Scientist: The target is a pentatricopeptide repeat-containing protein from flowering plants: MINTSEEQWWTPNSITYSVVVHGLRREGKLSEACDVTREMVNKGFFPNPVEINSLLQSLCREGKTDEAKKFLEECLNKGCAVNVVNFTTVIHGLCQKDDLTDALSLLDDMYLSNKHPDVVTYTAVIDAIDKKGRIGN

The starting design is a 92-residue minibinder: MEVVKKIEKELEKYFEVSEDADEFEGYILAYFIFPLYDKDGNEISEKFKKYMKKFRKKLKEEYKDKYEIELSDEINYEDKKAYIRITFRKKN

This is the structural model for those sequences.
Amino acid sequence: MINTSEEQWWTPNSITYSVVVHGLRREGKLSEACDVTREMVNKGFFPNPVEINSLLQSLCREGKTDEAKKFLEECLNKGCAVNVVNFTTVIHGLCQKDDLTDALSLLDDMYLSNKHPDVVTYTAVIDAIDKKGRIGN
Amino acid sequence: MEVVKKIEKELEKYFEVSEDADEFEGYILAYFIFPLYDKDGNEISEKFKKYMKKFRKKLKEEYKDKYEIELSDEINYEDKKAYIRITFRKKN
Repeated sequence: MINTSEEQWWTPNSITYSVVVHGLRREGKLSEACDVTREMVNKGFFPNPVEINSLLQSLCREGKTDEAKKFLEECLNKGCAVNVVNFTTVIHGLCQKDDLTDALSLLDDMYLSNKHPDVVTYTAVIDAIDKKGRIGN
Repeated sequence: MEVVKKIEKELEKYFEVSEDADEFEGYILAYFIFPLYDKDGNEISEKFKKYMKKFRKKLKEEYKDKYEIELSDEINYEDKKAYIRITFRKKN
């Protein structure tokens, strides 16, 4: 058991990937951070929901809400532990950019995933509807 | 981030450690990074593993009312570092 597998001795473990993603995110290299996360998942190491959310929030703060939605959907499809907060983060970002169609689509995805939106999520969507204006008085 | 600095000071009593952390709405994500070999050239892996058994229990008990905590630790012999990852989710 002293002999090493080549893959084990040089292959990053899950925290090593997390530290790299964290550094890239803090440097504003969000596309690279997403790519390293995808590599992490392809190697069988899954980020936790807080790590997922840190990247989603960073993307949304930079106005990259389409990329945040795509990344969230990729995490779902690959079996990552996605939670209600992850959905709320992206829905809120989409609402802030008046991307109501995409926000409603994710709201439906929450229902289909048996993850029930909370008051914060519904409030964000309602506020976006009010901002659009416009339903007639 | 007072909780991160408090933990770093506690870890510094026993280890050379650096921290890297960020706070965002409702969450803190913190990494603590340890050279696997101390100034005298001693490998810390057994000391680290022994410490982590007590640390994990103490951390969860001390902050259970304020945070949901997920803690992971790893030793990476390839890059010669030990790691602690702590995620804090603020309760309500």

Where do they meet?

Colleague: The binder's four strands lie across target helices bearing nonpolar I15, V19 and V50, with H22, acidic E51 and basic R25 and R26 nearby. The structures and binding effects here are all inferred by computation, not observed.

Scientist: Binder A21 grazes target H22 and R26, Y31 hydrogen-bonds to E51, and E74 bonds to I15's backbone. Does A21E/Y31H/E74Y affect binding at all?

Colleague: Yes, predicted binding weakens greatly, and no reliable pose emerges. Lost hydrogen bonds may be responsible, but no single edit can be blamed.

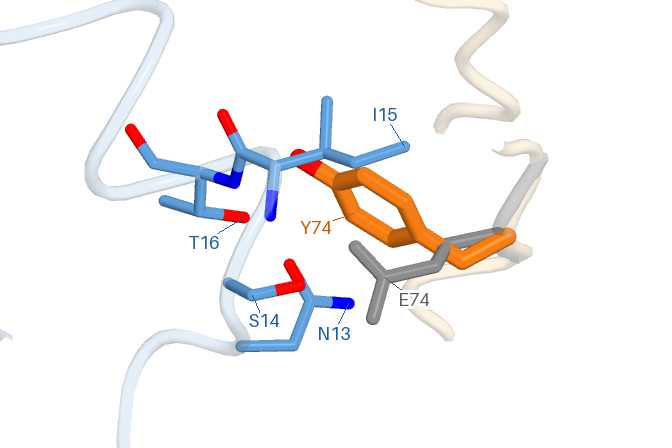
E74Y overlaid on the earlier pose near target N13 and I15, with the old side chain gray, the new orange and target residues blue. The close-ups each come from a single predicted structure, whose polar contacts are dashed; the description keeps to bonds found in a majority of the models.

Scientist: What would you expect from Y27H/D73A/E74W? Binder Y27 rests against target V50 and V85, while D73 and E74 meet I15 from strand 3.

Colleague: Expect much weaker binding, with no dependable pose. Replacing E74 is common to both mutants, which is suggestive but inconclusive.

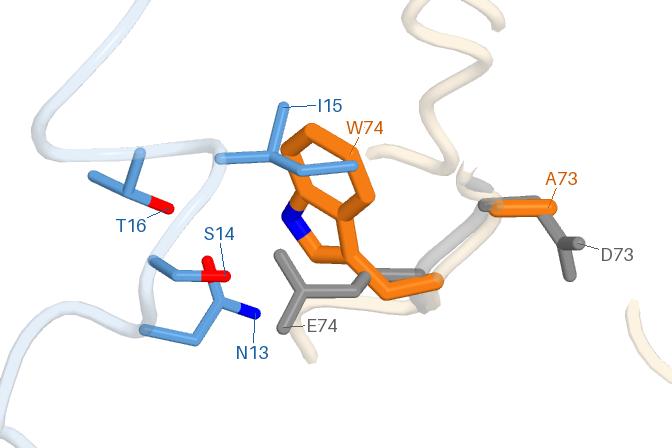
E74W and D73A overlaid on the earlier pose near target I15.

Scientist: On strand 1, binder F24 contacts target V50, S54 and Q57. Is F24W predicted to bind more strongly?

Colleague: No, more weakly, and its placement becomes uncertain. The larger ring may not fit.

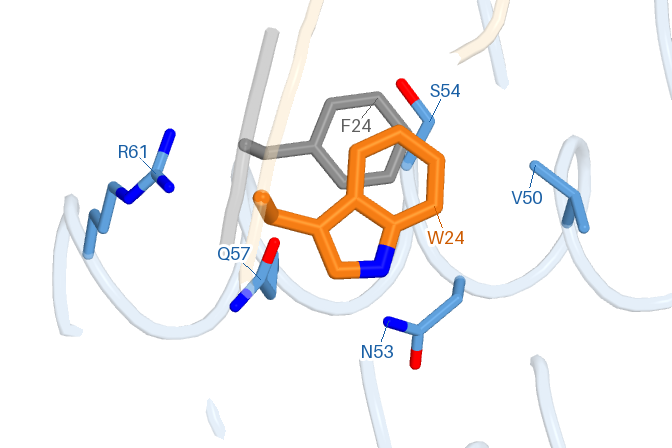
F24W beside target V50, S54 and Q57.

Scientist: Binder loop residue E78 leans on target W10. If we make E78R, do we lose affinity?

Colleague: No, predicted affinity is kept. Arginine also leans on W10, so charge seems unimportant there. The edit isn't carried forward.

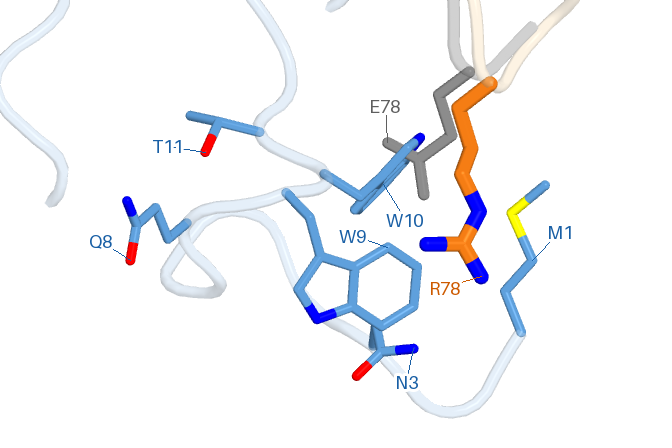
E78R beside target W10.

Scientist: Binder D73 only brushes target I15. Is it true that D73G would leave binding unaffected?

Colleague: No, modelled binding rises, and this becomes the parent sequence. G73 forms backbone-to-backbone hydrogen bonds with target W9 and T11. Binder F48 and K49 now meet W10, and M52 meets W9, though some contacts elsewhere lapse. Removing the side chain probably lets this target loop settle against strand 3.

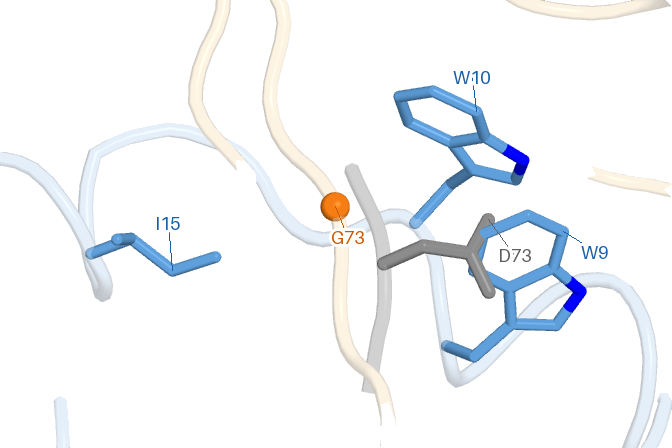
D73G beside target W9, W10 and I15.

Scientist: Further along strand 3, N76 hydrogen-bonds to target T16. Would you classify binding with N76L as increased, decreased or unchanged?

Colleague: Sharply decreased in the prediction, with no credible pose. Leucine's side chain cannot make that bond, which likely matters.

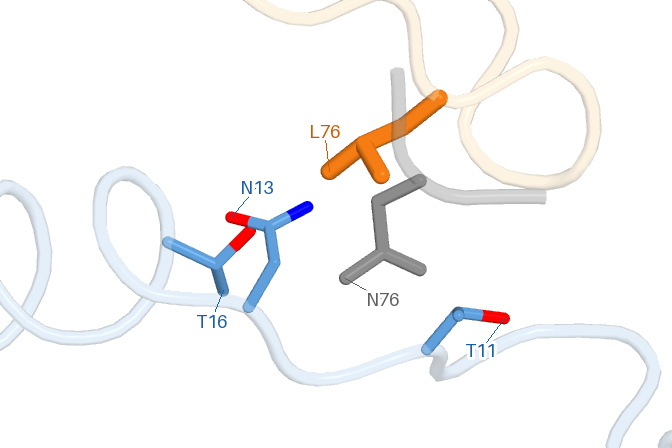
N76L beside target N13 and T16.

Scientist: Binder D22 forms a salt bridge with target R25, Y31 lies along the helix from I15 to H22, and G73 holds the loop. Does D22S/Y31T/G73L do anything?

Colleague: Yes, it greatly weakens computed binding and leaves the pose unresolved. Three contact points change together, so their contributions can't be separated.

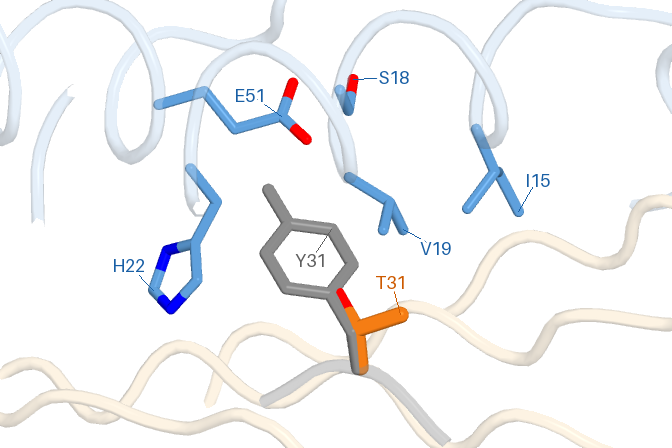
Y31T overlaid on the earlier pose near target V19, H22 and E51.

Scientist: What would you expect from D20M/R56K/G73A? Besides the loop-binding glycine, it changes binder D20, which bonds to target H22 and R26, and R56 on helix 2, which touches W9.

Colleague: Expect roughly unchanged binding, so the parent sequence stays. M20 contacts V19 and H22, K56 still touches W9, and A73 keeps the backbone bonds. Binder D22 picks up R26, perhaps compensating for D20.

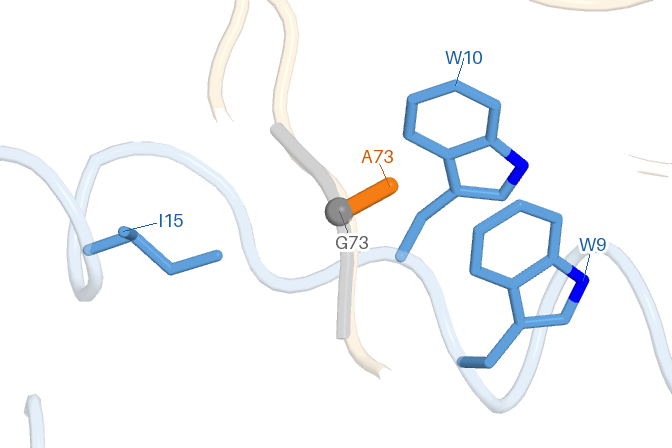
G73A beside target W9 and W10.

Scientist: Binder Y31 bonds to target E51, I75 touches W10, and T87 touches V50. Is Y31Q/I75V/T87M predicted to bind more strongly?

Colleague: No, far more weakly, without a trustworthy pose. Losing Y31 again accompanies a large drop, though never in isolation.

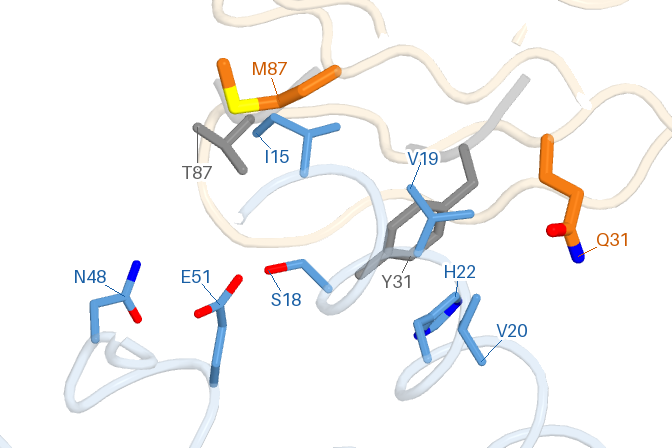
Y31Q and T87M with target V19, H22, N48 and E51.

Scientist: Binder G73 pairs with the backbone of target W9 and T11. If we make G73W, do we lose affinity?

Colleague: Yes, predicted affinity falls. W73 merely grazes I15, and binder F48, K49 and M52 lose the target's tryptophans. Bulk apparently displaces the loop, whereas alanine can fit.

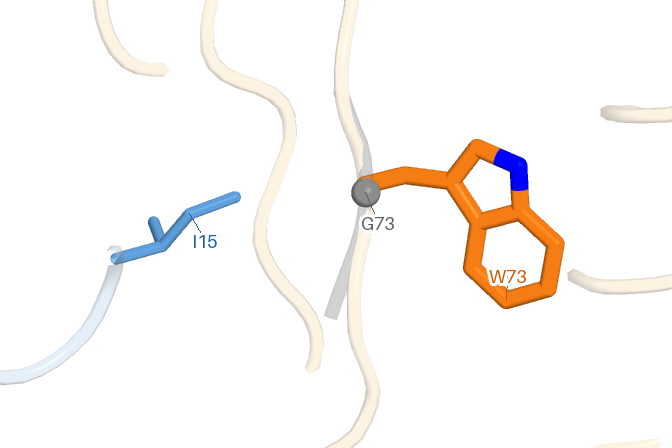
G73W near target I15, with the old binder overlaid on the new pose.

Scientist: On strand 4, T87 sits against target V50. Would T87V leave binding unaffected?

Colleague: No, computed binding drops. Valine still meets V50, and binder E70 gains a hydrogen bond to target N48, so the contacts don't explain it.

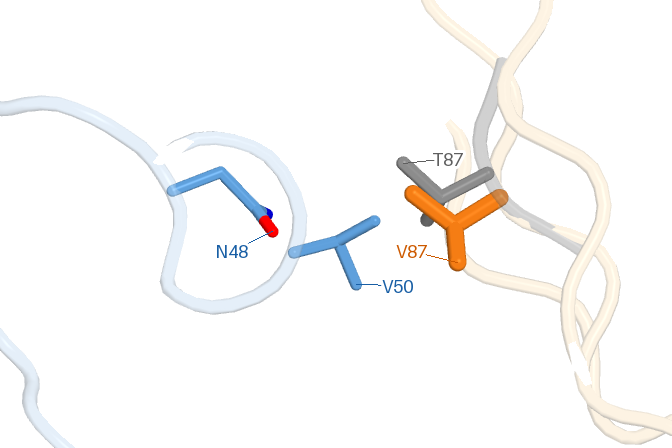
T87V beside target N48 and V50.

Scientist: Binder F24 now rests on target S54. How would you classify the effect of F24D?

Colleague: Predicted binding is unchanged, and the parent sequence stays. D24 touches target Q57 and forms a salt bridge with R61, plausibly offsetting the lost ring.

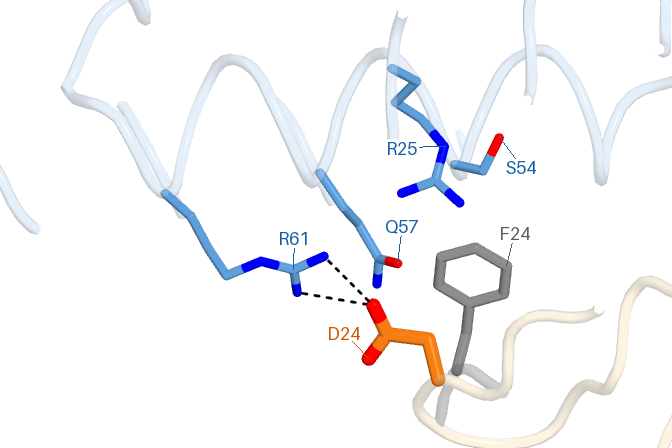
F24D beside target S54, Q57 and R61.

Scientist: Back at the threonine facing target V50, does T87I do anything?

Colleague: Yes, it strengthens predicted binding and joins the parent sequence. I87 contacts V50, binder E70 bonds to target N48, and D22 adds a bridge to R26. Valine also gains the E70 bond, so isoleucine's longer reach may be the difference.

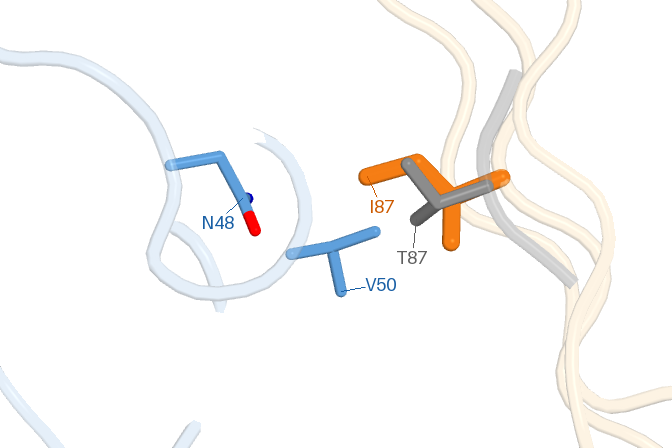
T87I beside target N48 and V50.

Scientist: On strand 1, D20 hydrogen-bonds to target H22 and pairs with R26's charge. What would you expect from D20S?

Colleague: Expect similar binding, so the parent sequence stands. Serine hydrogen-bonds to both, and the charge may be dispensable with binder D22 already engaging R26.

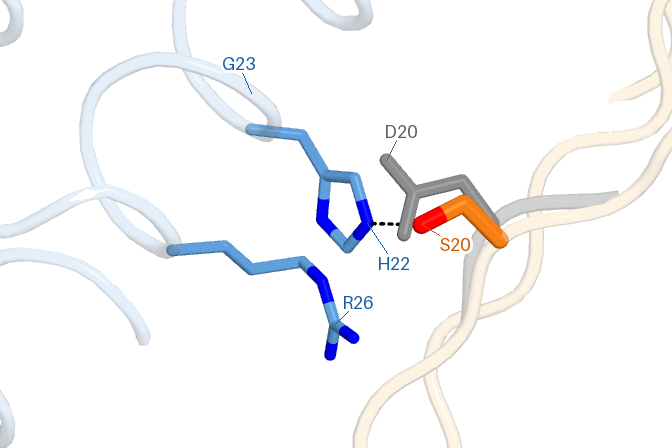
D20S beside target H22 and R26.

Scientist: Binder D22 bridges target R25 and R26. Is D22W predicted to bind more strongly?

Colleague: No, far more weakly. Tryptophan lies against target H22, R25 and S54, but both salt bridges go, as does binder D20's hydrogen bond to H22. Packing seems a poor substitute for charge pairing here.

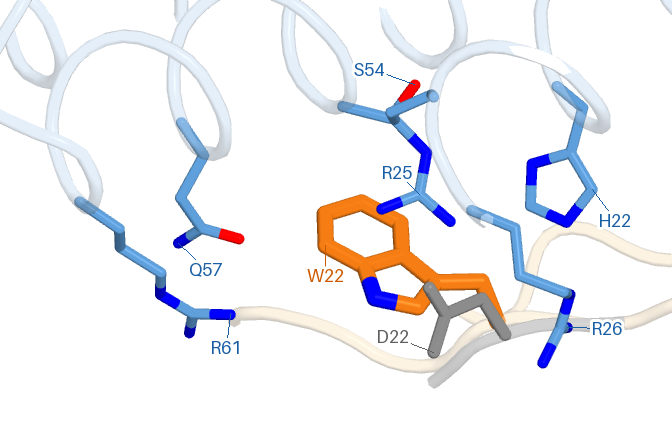
D22W beside target H22, R25 and R26.

Scientist: Binder D20 engages target H22 and R26, F48 on helix 2 touches W10, and loop residue D79 skims T16. Do we lose affinity with D20S/F48L/D79T?

Colleague: No, we gain predicted affinity, and all three edits enter the parent sequence. S20 bonds to H22, L48 and T79 keep their predecessors' contacts, and binder I84 now reaches W10. Since D20S alone is neutral, a better fit around W10 is plausible but unproven.

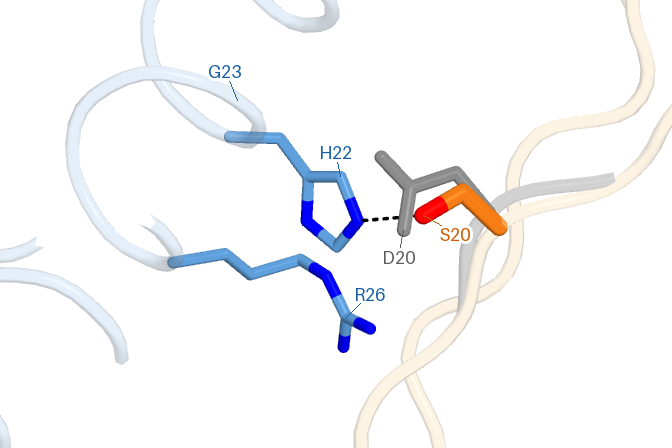
D20S with target H22, G23 and R26.

Scientist: Given that serine's hydrogen bond to target H22, is it true that S20F would leave binding unaffected?

Colleague: No, modelled binding drops. The ring contacts target V19, H22 and R26, but the serine's bond disappears, along with binder A21's backbone bond to R26. Methionine is tolerated in an earlier combination, so the rigid ring may be the difficulty.

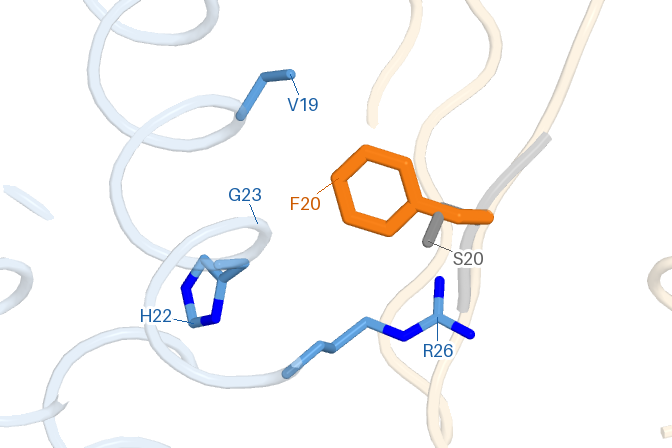
S20F beside target V19, H22 and R26.

Scientist: Binder E46 on helix 2 has no lasting target contact, L71 on strand 3 touches W9, and R85 on strand 4 meets I15 and bridges to E51. How would you classify binding with E46K/L71M/R85Q?

Colleague: Greatly decreased, by prediction. Neither K46 nor M71 holds the target, and Q85 bonds to target N83 instead. Binder L29 and Y31 also lose E51, suggesting that this cluster's disruption is costly, though no edit is isolated.

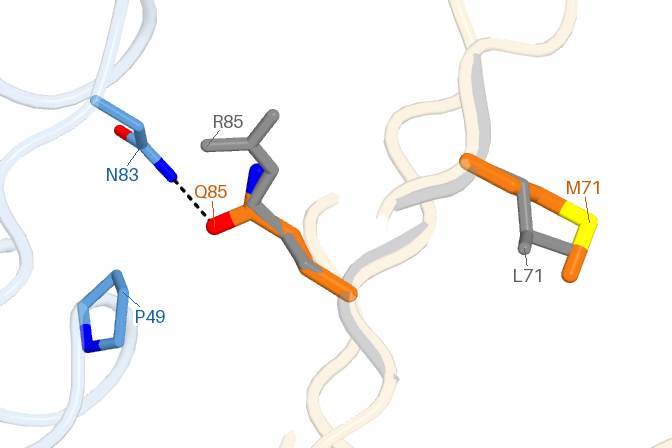
R85Q and L71M with target P49 and N83, the old binder overlaid on the new pose.

Scientist: Which mutant comes out best overall?

Colleague: The one carrying D20S/F48L/G73 in place of D73, plus D79T/T87I, predicted to bind far better than the start: MEVVKKIEKELEKYFEVSESADEFEGYILAYFIFPLYDKDGNEISEKLKKYMKKFRKKLKEEYKDKYEIELSGEINYETKKAYIRIIFRKKN

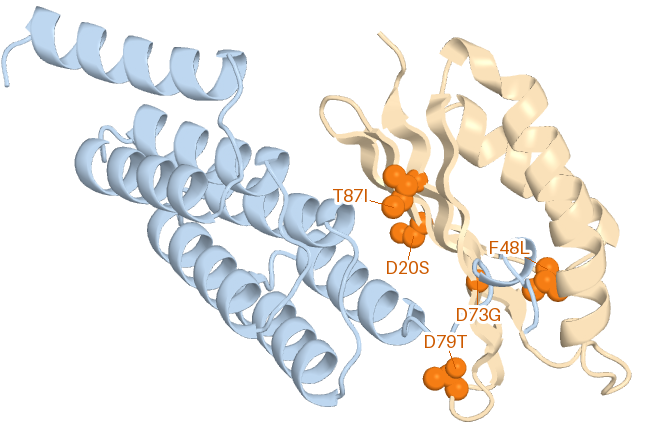
The final complex, with the target pale blue, the binder pale orange and side chains differing from the start as orange spheres.

Scientist: What does this target want from a binder?

Colleague: The predictions favor an acidic residue at binder position 22 facing target R25 and R26, and a hydrogen-bonding asparagine at 76 for T16. They prefer isoleucine at 87 against V50, and glycine, or perhaps alanine, at 73, letting target W9 and W10 reach helix 2. They also support keeping binder Y31 and R85 around target E51, and E74 at I15's backbone, though that evidence comes from combined edits. They disfavor tryptophan at 22, 24 or 73, phenylalanine at 20, leucine at 76 and valine at 87.